# Interface mutations in a nanobody designed against NADH-quinone oxidoreductase subunit E

The starting design was a 115-residue nanobody that sat with all three CDR loops against helices and adjoining loops of its target, NADH-quinone oxidoreductase subunit E. All structures and binding outcomes here were computed predictions rather than measurements.

Target: MSDRNSTTKLLPLPLPEDRAGRMVLVAMRRMAAHGIRDAHAAMVMLDLFGARFRRPLVLLRAFMVEFARASQRSIKVAPCCSLRMTEDEGKLLDALRFAASEPALAEDLLARLSGSPCVCEPLSAAAVFGRALEEWELARV

Starting binder: QLQLVESGGGLVQAGGSMRLSCAASRNISRRAVGWHRQAPGKQRELVAKIFTYYTIYADSVKGRFTISRDNTKNTVYLQMNSLKVEDTAVYYCAALASSWGLTYWGQGTQVTVSS

Predicted starting complex, target first:
């Protein structure tokens, strides 16, 4: 099996088509590799949200902490510069984006990711972040 | 407002295939979009729903139906294979307006599977 085929199996998903999705992914990758206080992750959130970046940053940090506490699995997170995503990253992004509007789906995704049946803390954090992201997107209109 | 228009329905023999299309008037790439169906005398049920990276299917259609999306055309598809008489229903496309808001529904398209 060539190295190209092995890499594709590890990173099967394309990056998000939208800028917000790509920047949240970079922030999560940075936090996973360097800790929730990573300065680059904070700068990415500032670049995305502007002057009101602190709330979504704190909410994303809370999600990362609560998810890590609940998880019984190692989550596969790609390096921040990767041009493709793992399946785990895809489920994390969908959970964050849809937790508020589709809480049953987000709960299922987080349970599958964590290997834990109890994900109410990370689900709640995801829902609050998802609402903040949606509010930001609507305000730009 | 977001408008959804279904097409592709009709009559098909059991075992056959059919593809439904749901064309949206605005960008739907960041929305959850689903197909629901309602048979006569029954409650409307979820058939399939597509998110950015995840899809879900009703147990009754797993392995037979495939939902997909073409974001350049603002269109969601439902490929239905190995159709059964019990798949006969009006199929509706639906998308959420927001986490707090209304679901937008299409007009529906009739699918009839004959034995």
């Amino acid at each position: 099996m060539s190295d190209r085929n092995s890499t594709t199996k590890l990173l099967p998903l394309p990056l998000p088509e939208d800028r917000a999705g790509r920047m949240v992914l970079v922030a999560m990758r940075r936090m996973a590799a360097h800790g929730i206080r990573d300065a680059h992750a904070a700068m990415v959130m500032l670049d995305l949200f502007g002057a009101r970046f602190r709330r979504p940053l704190v909410l994303l940090r809370a999600f990362m902490v609560e998810f890590a506490r609940a998880s019984q699995r190692s989550i596969k997170v790609a390096p921040c510069c990767s041009l493709r995503m793992t399946e785990d990253e895809g489920k994390l992004l969908d959970a964050l984006r849809f937790a508020a509007s589709e809480p049953a789906l987000a709960e299922d995704l987080l349970a599958r990711l964590s290997g834990s049946p109890c994900v109410c803390e990370p689900l709640s954090a995801a829902a609050v972040f998802g609402r903040a992201l949606e509010e930001w997107e609507l305000a730009r209109v | 407002q977001l408008q959804l228009v279904e097409s592709g329905g009709g009559l098909v023999q059991a075992g056959g295939s059919m593809r439904l299309s749901c064309a949206a008037s605005r960008n739907i790439s960041r929305r959850a979009v689903g197909w629901h169906r309602q048979a006569p005398g029954k409650q409307r049920e979820l058939v399939a729903k597509i998110f950015t990276y995840y899809t879900i299917y009703a147990d009754s259609v797993k392995g037979r139906f495939t939902i997909s999306r073409d974001n350049t055309k603002n269109t969601v598809y439902l490929q239905m294979n190995s159709l059964k008489v019990e798949d006969t229903a009006v199929y509706y496309c639906a998308a959420l307006a927001s986490s707090w808001g209304l679901t937008y529904w299409g007009q529906g398209t009739q699918v009839t599977v004959s034995s």

Numbering is sequential along each chain, and residues belong to the binder unless marked as the target's. In CDR2, F51 rested on target F98, E102 and L105, while T52, Y53 and Y54 all made backbone hydrogen bonds to target D94. K49 formed a salt bridge with target E102. R30 in CDR1 paired with target E137, and S99 in CDR3 hydrogen-bonded to target E134.

Each mutant was built from, and compared with, the best design so far, called the reference.

## F51→G

Predicted binding moved sharply downward with F51→G. The phenyl ring had covered target F98, E102 and L105, and without it no reliable complex was obtained. Glycine presumably left this largely nonpolar patch bare and may also have loosened CDR2.

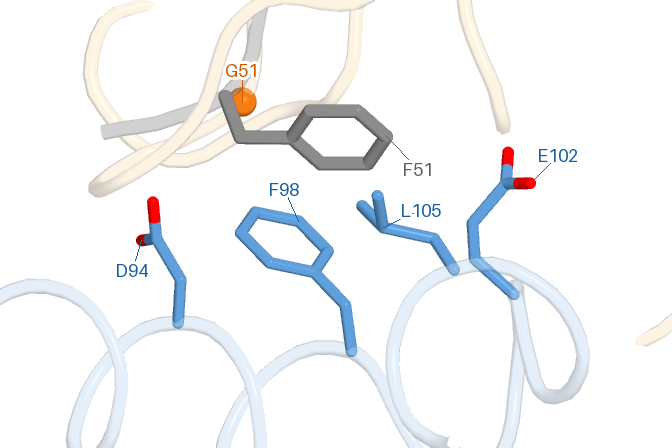
F51→G overlaid on the reference pose near target F98, E102 and L105, with the old side chain gray, the new residue orange and target residues blue. Only one of the repeated predictions is pictured each time, with dashes for its possible hydrogen bonds; the discussion ignores those that don't recur across predictions.

## S29→Y, R30→G and Y53→G

According to the structural model, these mutations greatly decreased binding, leaving the pose uncertain. S29 had only grazed target E17, but R30 had supplied a salt bridge, and Y53 had lain against target L13, P14, P16, M85, G90 and D94. Losing either large side chain could have been costly.

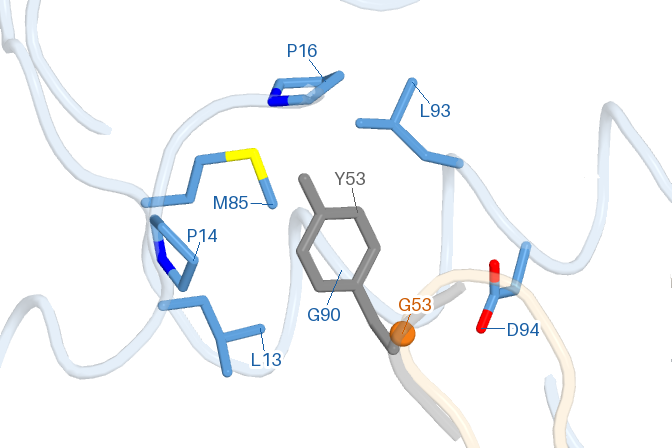
Y53→G overlaid on the reference pose near target L13, P14, M85 and D94.

## F51→G, T52→E and Y53→R

Given these mutations, the binder was expected to bind far worse. It lost two aromatic contacts, gained a carboxylate near acidic target D94 and had no dependable placement. Since F51→G alone was damaging, the other two mutations could not be judged.

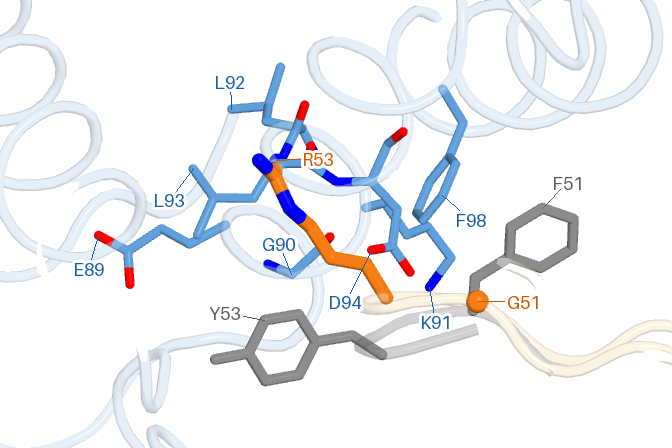
Y53→R and F51→G overlaid on the reference pose near target G90, D94 and F98.

## R31→Q

Predicted binding showed essentially no shift with R31→Q, which was not kept. Both arginine and glutamine merely brushed target F98, suggesting that this CDR1 charge contributed little. S99 lost its contact with target A100 at no evident cost.

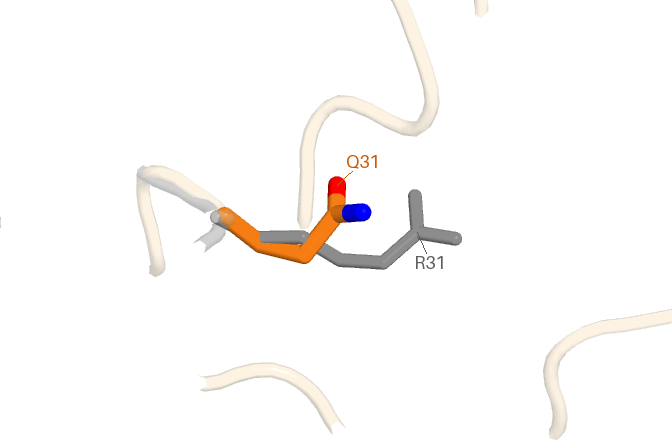
R31→Q, with no target residue near enough to be drawn.

## S29→Y and T52→S

The model indicated a large decrease in binding for this pair and gave no trustworthy pose. Serine retained the kind of hydroxyl that T52 offered target D94, but lacked a methyl group that may have steadied the loop. Alternatively, tyrosine may have crowded CDR1 near target E17. The causes were not separated.

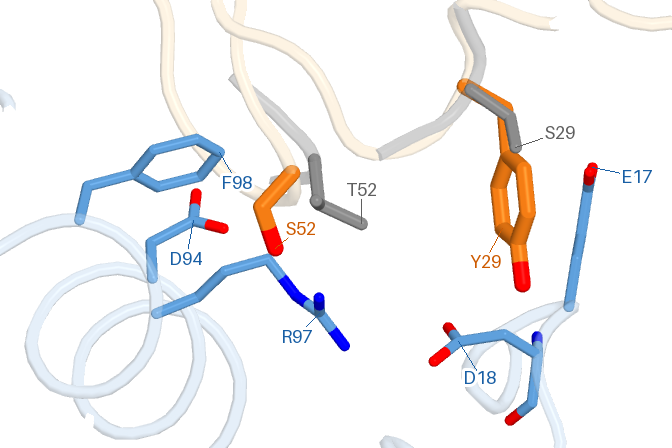
T52→S and S29→Y overlaid on the reference pose near target E17, D18 and D94.

## R30→S and F51→G

With these mutations, the binder was predicted to bind much more weakly. Its position became uncertain, as with F51→G alone. Serine was also too short and uncharged to reproduce the R30 salt bridge to target E137, although any added penalty was masked.

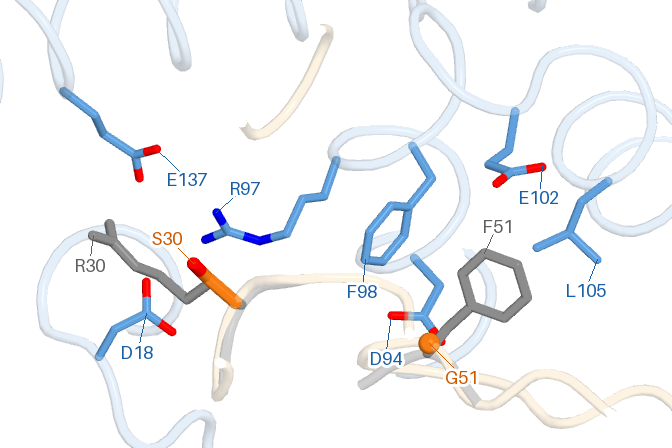
R30→S and F51→G overlaid on the reference pose near target D18, F98, L105 and E137.

## R30→K, F51→G and Y54→T

The direction of predicted binding was steeply downward for this combination, and no convincing complex emerged. Lysine preserved the charge at position 30, whereas threonine removed a ring that had met target L105 and L109. The missing F51 ring was probably explanation enough.

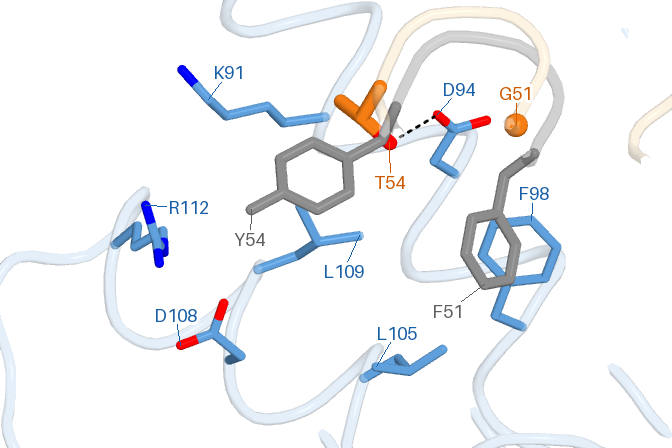
Y54→T and F51→G with target D94, F98, L105 and L109.

## F51→W, Y54→R and L96→V

In the model, these mutations strongly decreased binding and left the placement unresolved. Tryptophan may have been too bulky for the F51 site, arginine may have suited target L105 and L109 poorly, and valine shortened a side chain that had reached target S101. None could be blamed individually.

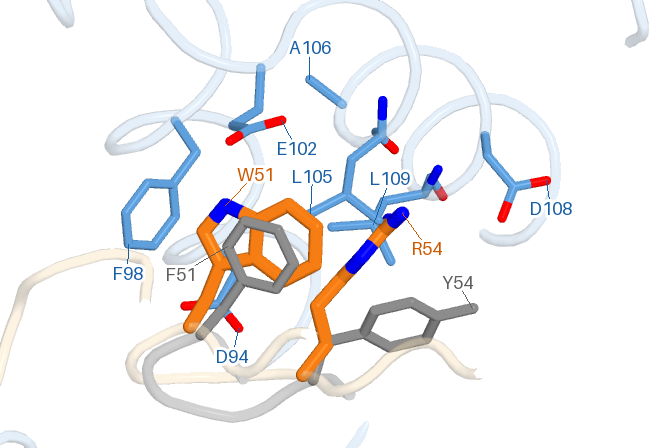
Y54→R and F51→W overlaid on the reference pose near target F98, L105 and L109.

## F51→G and T52→E

A binder carrying this pair was expected to bind far worse. Although Y53 was intact this time, the pose remained unreliable. Glutamate might have repelled target D94, to which T52 had hydrogen-bonded, but F51→G obscured any such effect.

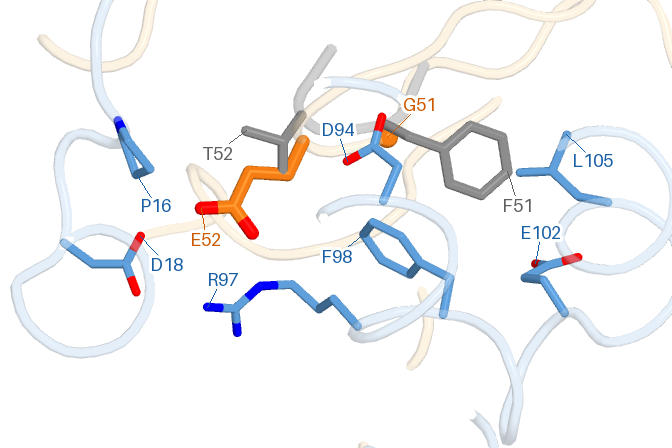
T52→E and F51→G overlaid on the reference pose near target D94, F98 and L105.

## F51→I, Y53→A and S99→R

Computed binding fell sharply with these mutations, and the binder could not be placed with confidence. Two aromatic rings were removed, along with the hydroxyls through which Y53 had bonded to the target P14 backbone and S99 to target E134. Any of these losses may have contributed. The starting design remained the reference.

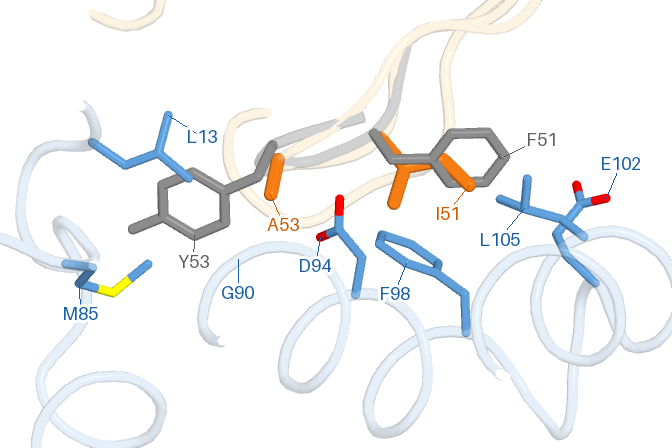
Y53→A and F51→I overlaid on the reference pose near target L13, M85, F98 and L105.

## W100→E

According to the model, W100→E increased binding, and this mutant became the reference. The CDR3 tryptophan had leaned on target R131, whereas glutamate made no persistent target contact. A negative charge near that arginine may have been favorable, but the contacts did not explain the gain.

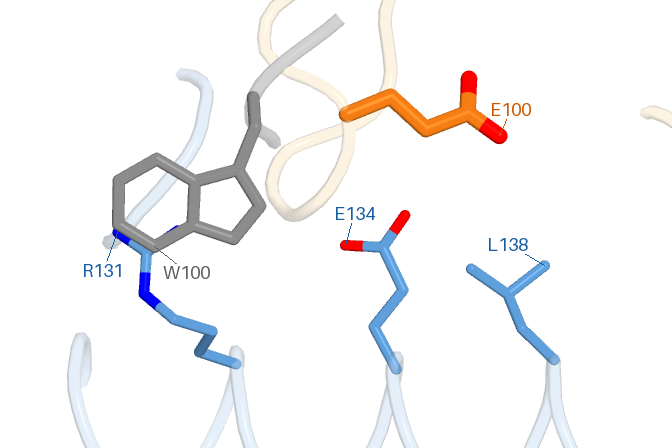
W100→E with target R131, E134 and L138.

## Y54→T and S98→N

Given this pair, the binder was predicted to bind better, and both mutations were carried forward. T54 gave up the tyrosine's contact with target L105 and its hydrogen bond to target R112, but still touched target L109 and added a side-chain hydrogen bond to target D94. T52 lost its own side-chain bond to that aspartate, while R30 gained a salt bridge to target D18. In CDR3, N98 only skimmed target S101 and E134, as serine had. Neither mutation could be credited alone.

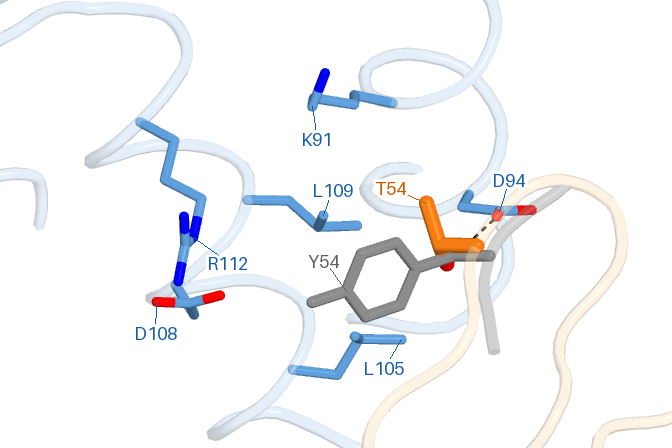
Y54→T with target D94, L105, L109 and R112.

## T54→Y and L96→N

Predicted binding moved downward with this pair, which was set aside. Y54 regained contact with target L105 but lacked threonine's side-chain bond to target D94. In CDR3, N96 exchanged leucine's packing against target F98 and S101 for a hydrogen bond to target E102, perhaps insufficient compensation here.

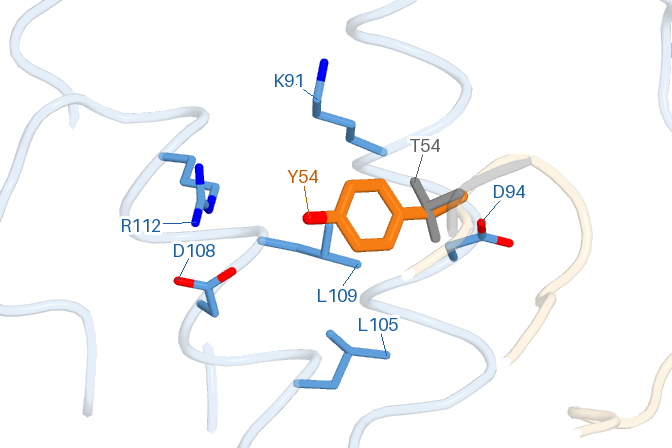
T54→Y with target D94, L105 and L109.

## I56→A and N98→S

The model showed decreased binding for these mutations, so the reference stood. Both positions made only marginal contact before and after, 56 with target L105 and 98 with target E134. However, Y53 lost its hydrogen bond to the target P14 backbone and L96 its contact with target S101, suggesting an indirect effect on loop seating.

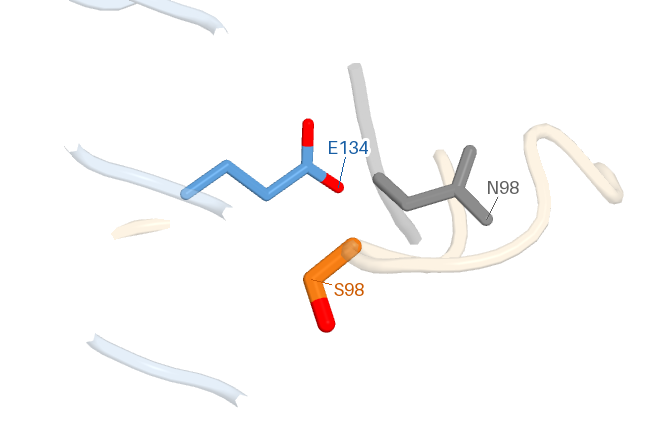
N98→S with target E134.

## T54→Y and I56→A

With this pair, the binder was expected to bind about as well as the reference, which was retained. Y54 lost threonine's side-chain bond to target D94, but hydrogen-bonded to target D108 and lay against target K91, D94 and L109. F51 added contacts with target D94 and L109, and K49 with target L105. The smaller A56 may have let CDR2 settle differently, with gains and losses balancing.

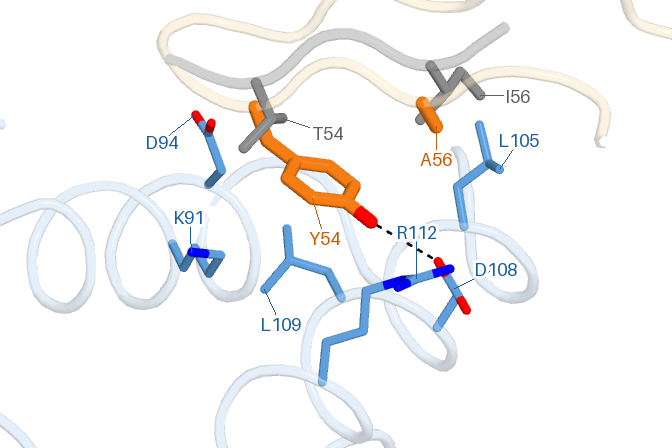
T54→Y and I56→A with target K91, D94, D108 and L109.

## S29→H, Y53→T and S99→K

Modelled binding dropped steeply with these mutations, and no credible pose remained. Threonine probably could not span the Y53 site between target L13, M85 and D94, and lysine removed the hydroxyl that had bonded to target E134. The role of H29, at the interface edge near target E17, was unclear.

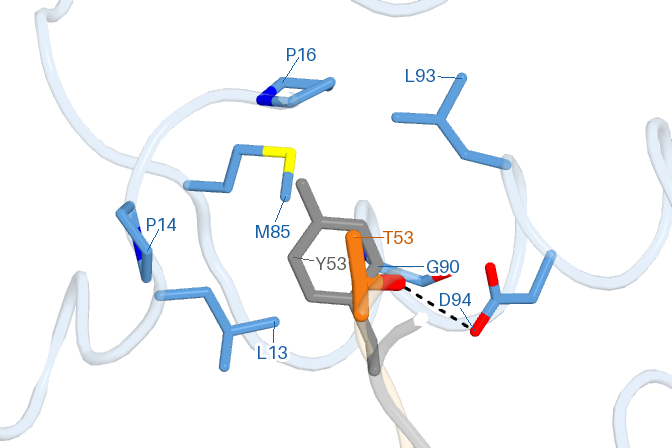
Y53→T with target L13, P14, M85 and D94.

## T54→Y, I56→A and L96→N

According to the structural model, this combination increased binding, and it became the reference. Y54 again bonded to target D108, and F51 and K49 again broadened their contacts. N96 lost leucine's contact with target F98 but hydrogen-bonded to both target S101 and E102. R30 lost its salt bridge to target D18.

The same mutant without L96→N had been neutral, and without I56→A it had been worse. Asparagine therefore appeared to help in the presence of A56, possibly because a reseated interface let its amide reach both polar partners.

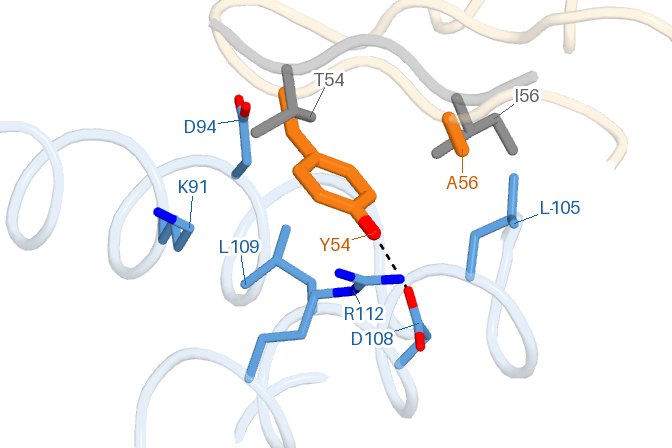
T54→Y and I56→A with target D94, L105, D108 and L109.

## The resulting design and the target's preferences

The best design carried I56→A, L96→N, S98→N and W100→E, with tyrosine restored at position 54. It was predicted to bind far better than the start, through a confidently modelled interface.

Final binder: QLQLVESGGGLVQAGGSMRLSCAASRNISRRAVGWHRQAPGKQRELVAKIFTYYTAYADSVKGRFTISRDNTKNTVYLQMNSLKVEDTAVYYCAANANSEGLTYWGQGTQVTVSS

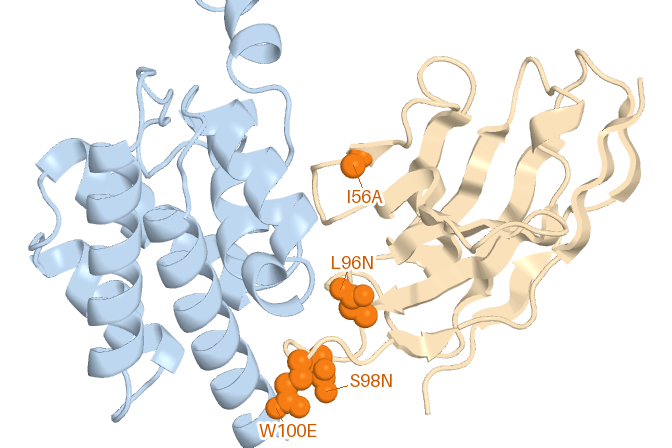
The whole final complex, with the target pale blue, the binder pale orange and side chains that differ from the start as orange spheres.

The predictions favored an interface carried by CDR2: phenylalanine at 51 over target F98, L105 and L109, tyrosine at 53 against target L13, P14 and M85, and the backbone of residues 52 to 54 bonded to target D94. Threonine was the safest choice at 52, while 54 accepted threonine or tyrosine, each offering a hydroxyl to a target aspartate. K49 and S99 supplied flanking polar contacts to target E102 and E134.

The model also preferred glutamate to tryptophan at 100, and asparagine at 96 when combined with Y54 and A56. N98 accompanied a gain but was never tested alone. The clearest change to avoid was glycine at 51. Every mutant that replaced S29, R30, T52, Y53 or S99 was also predicted to bind far worse, although always alongside other mutations.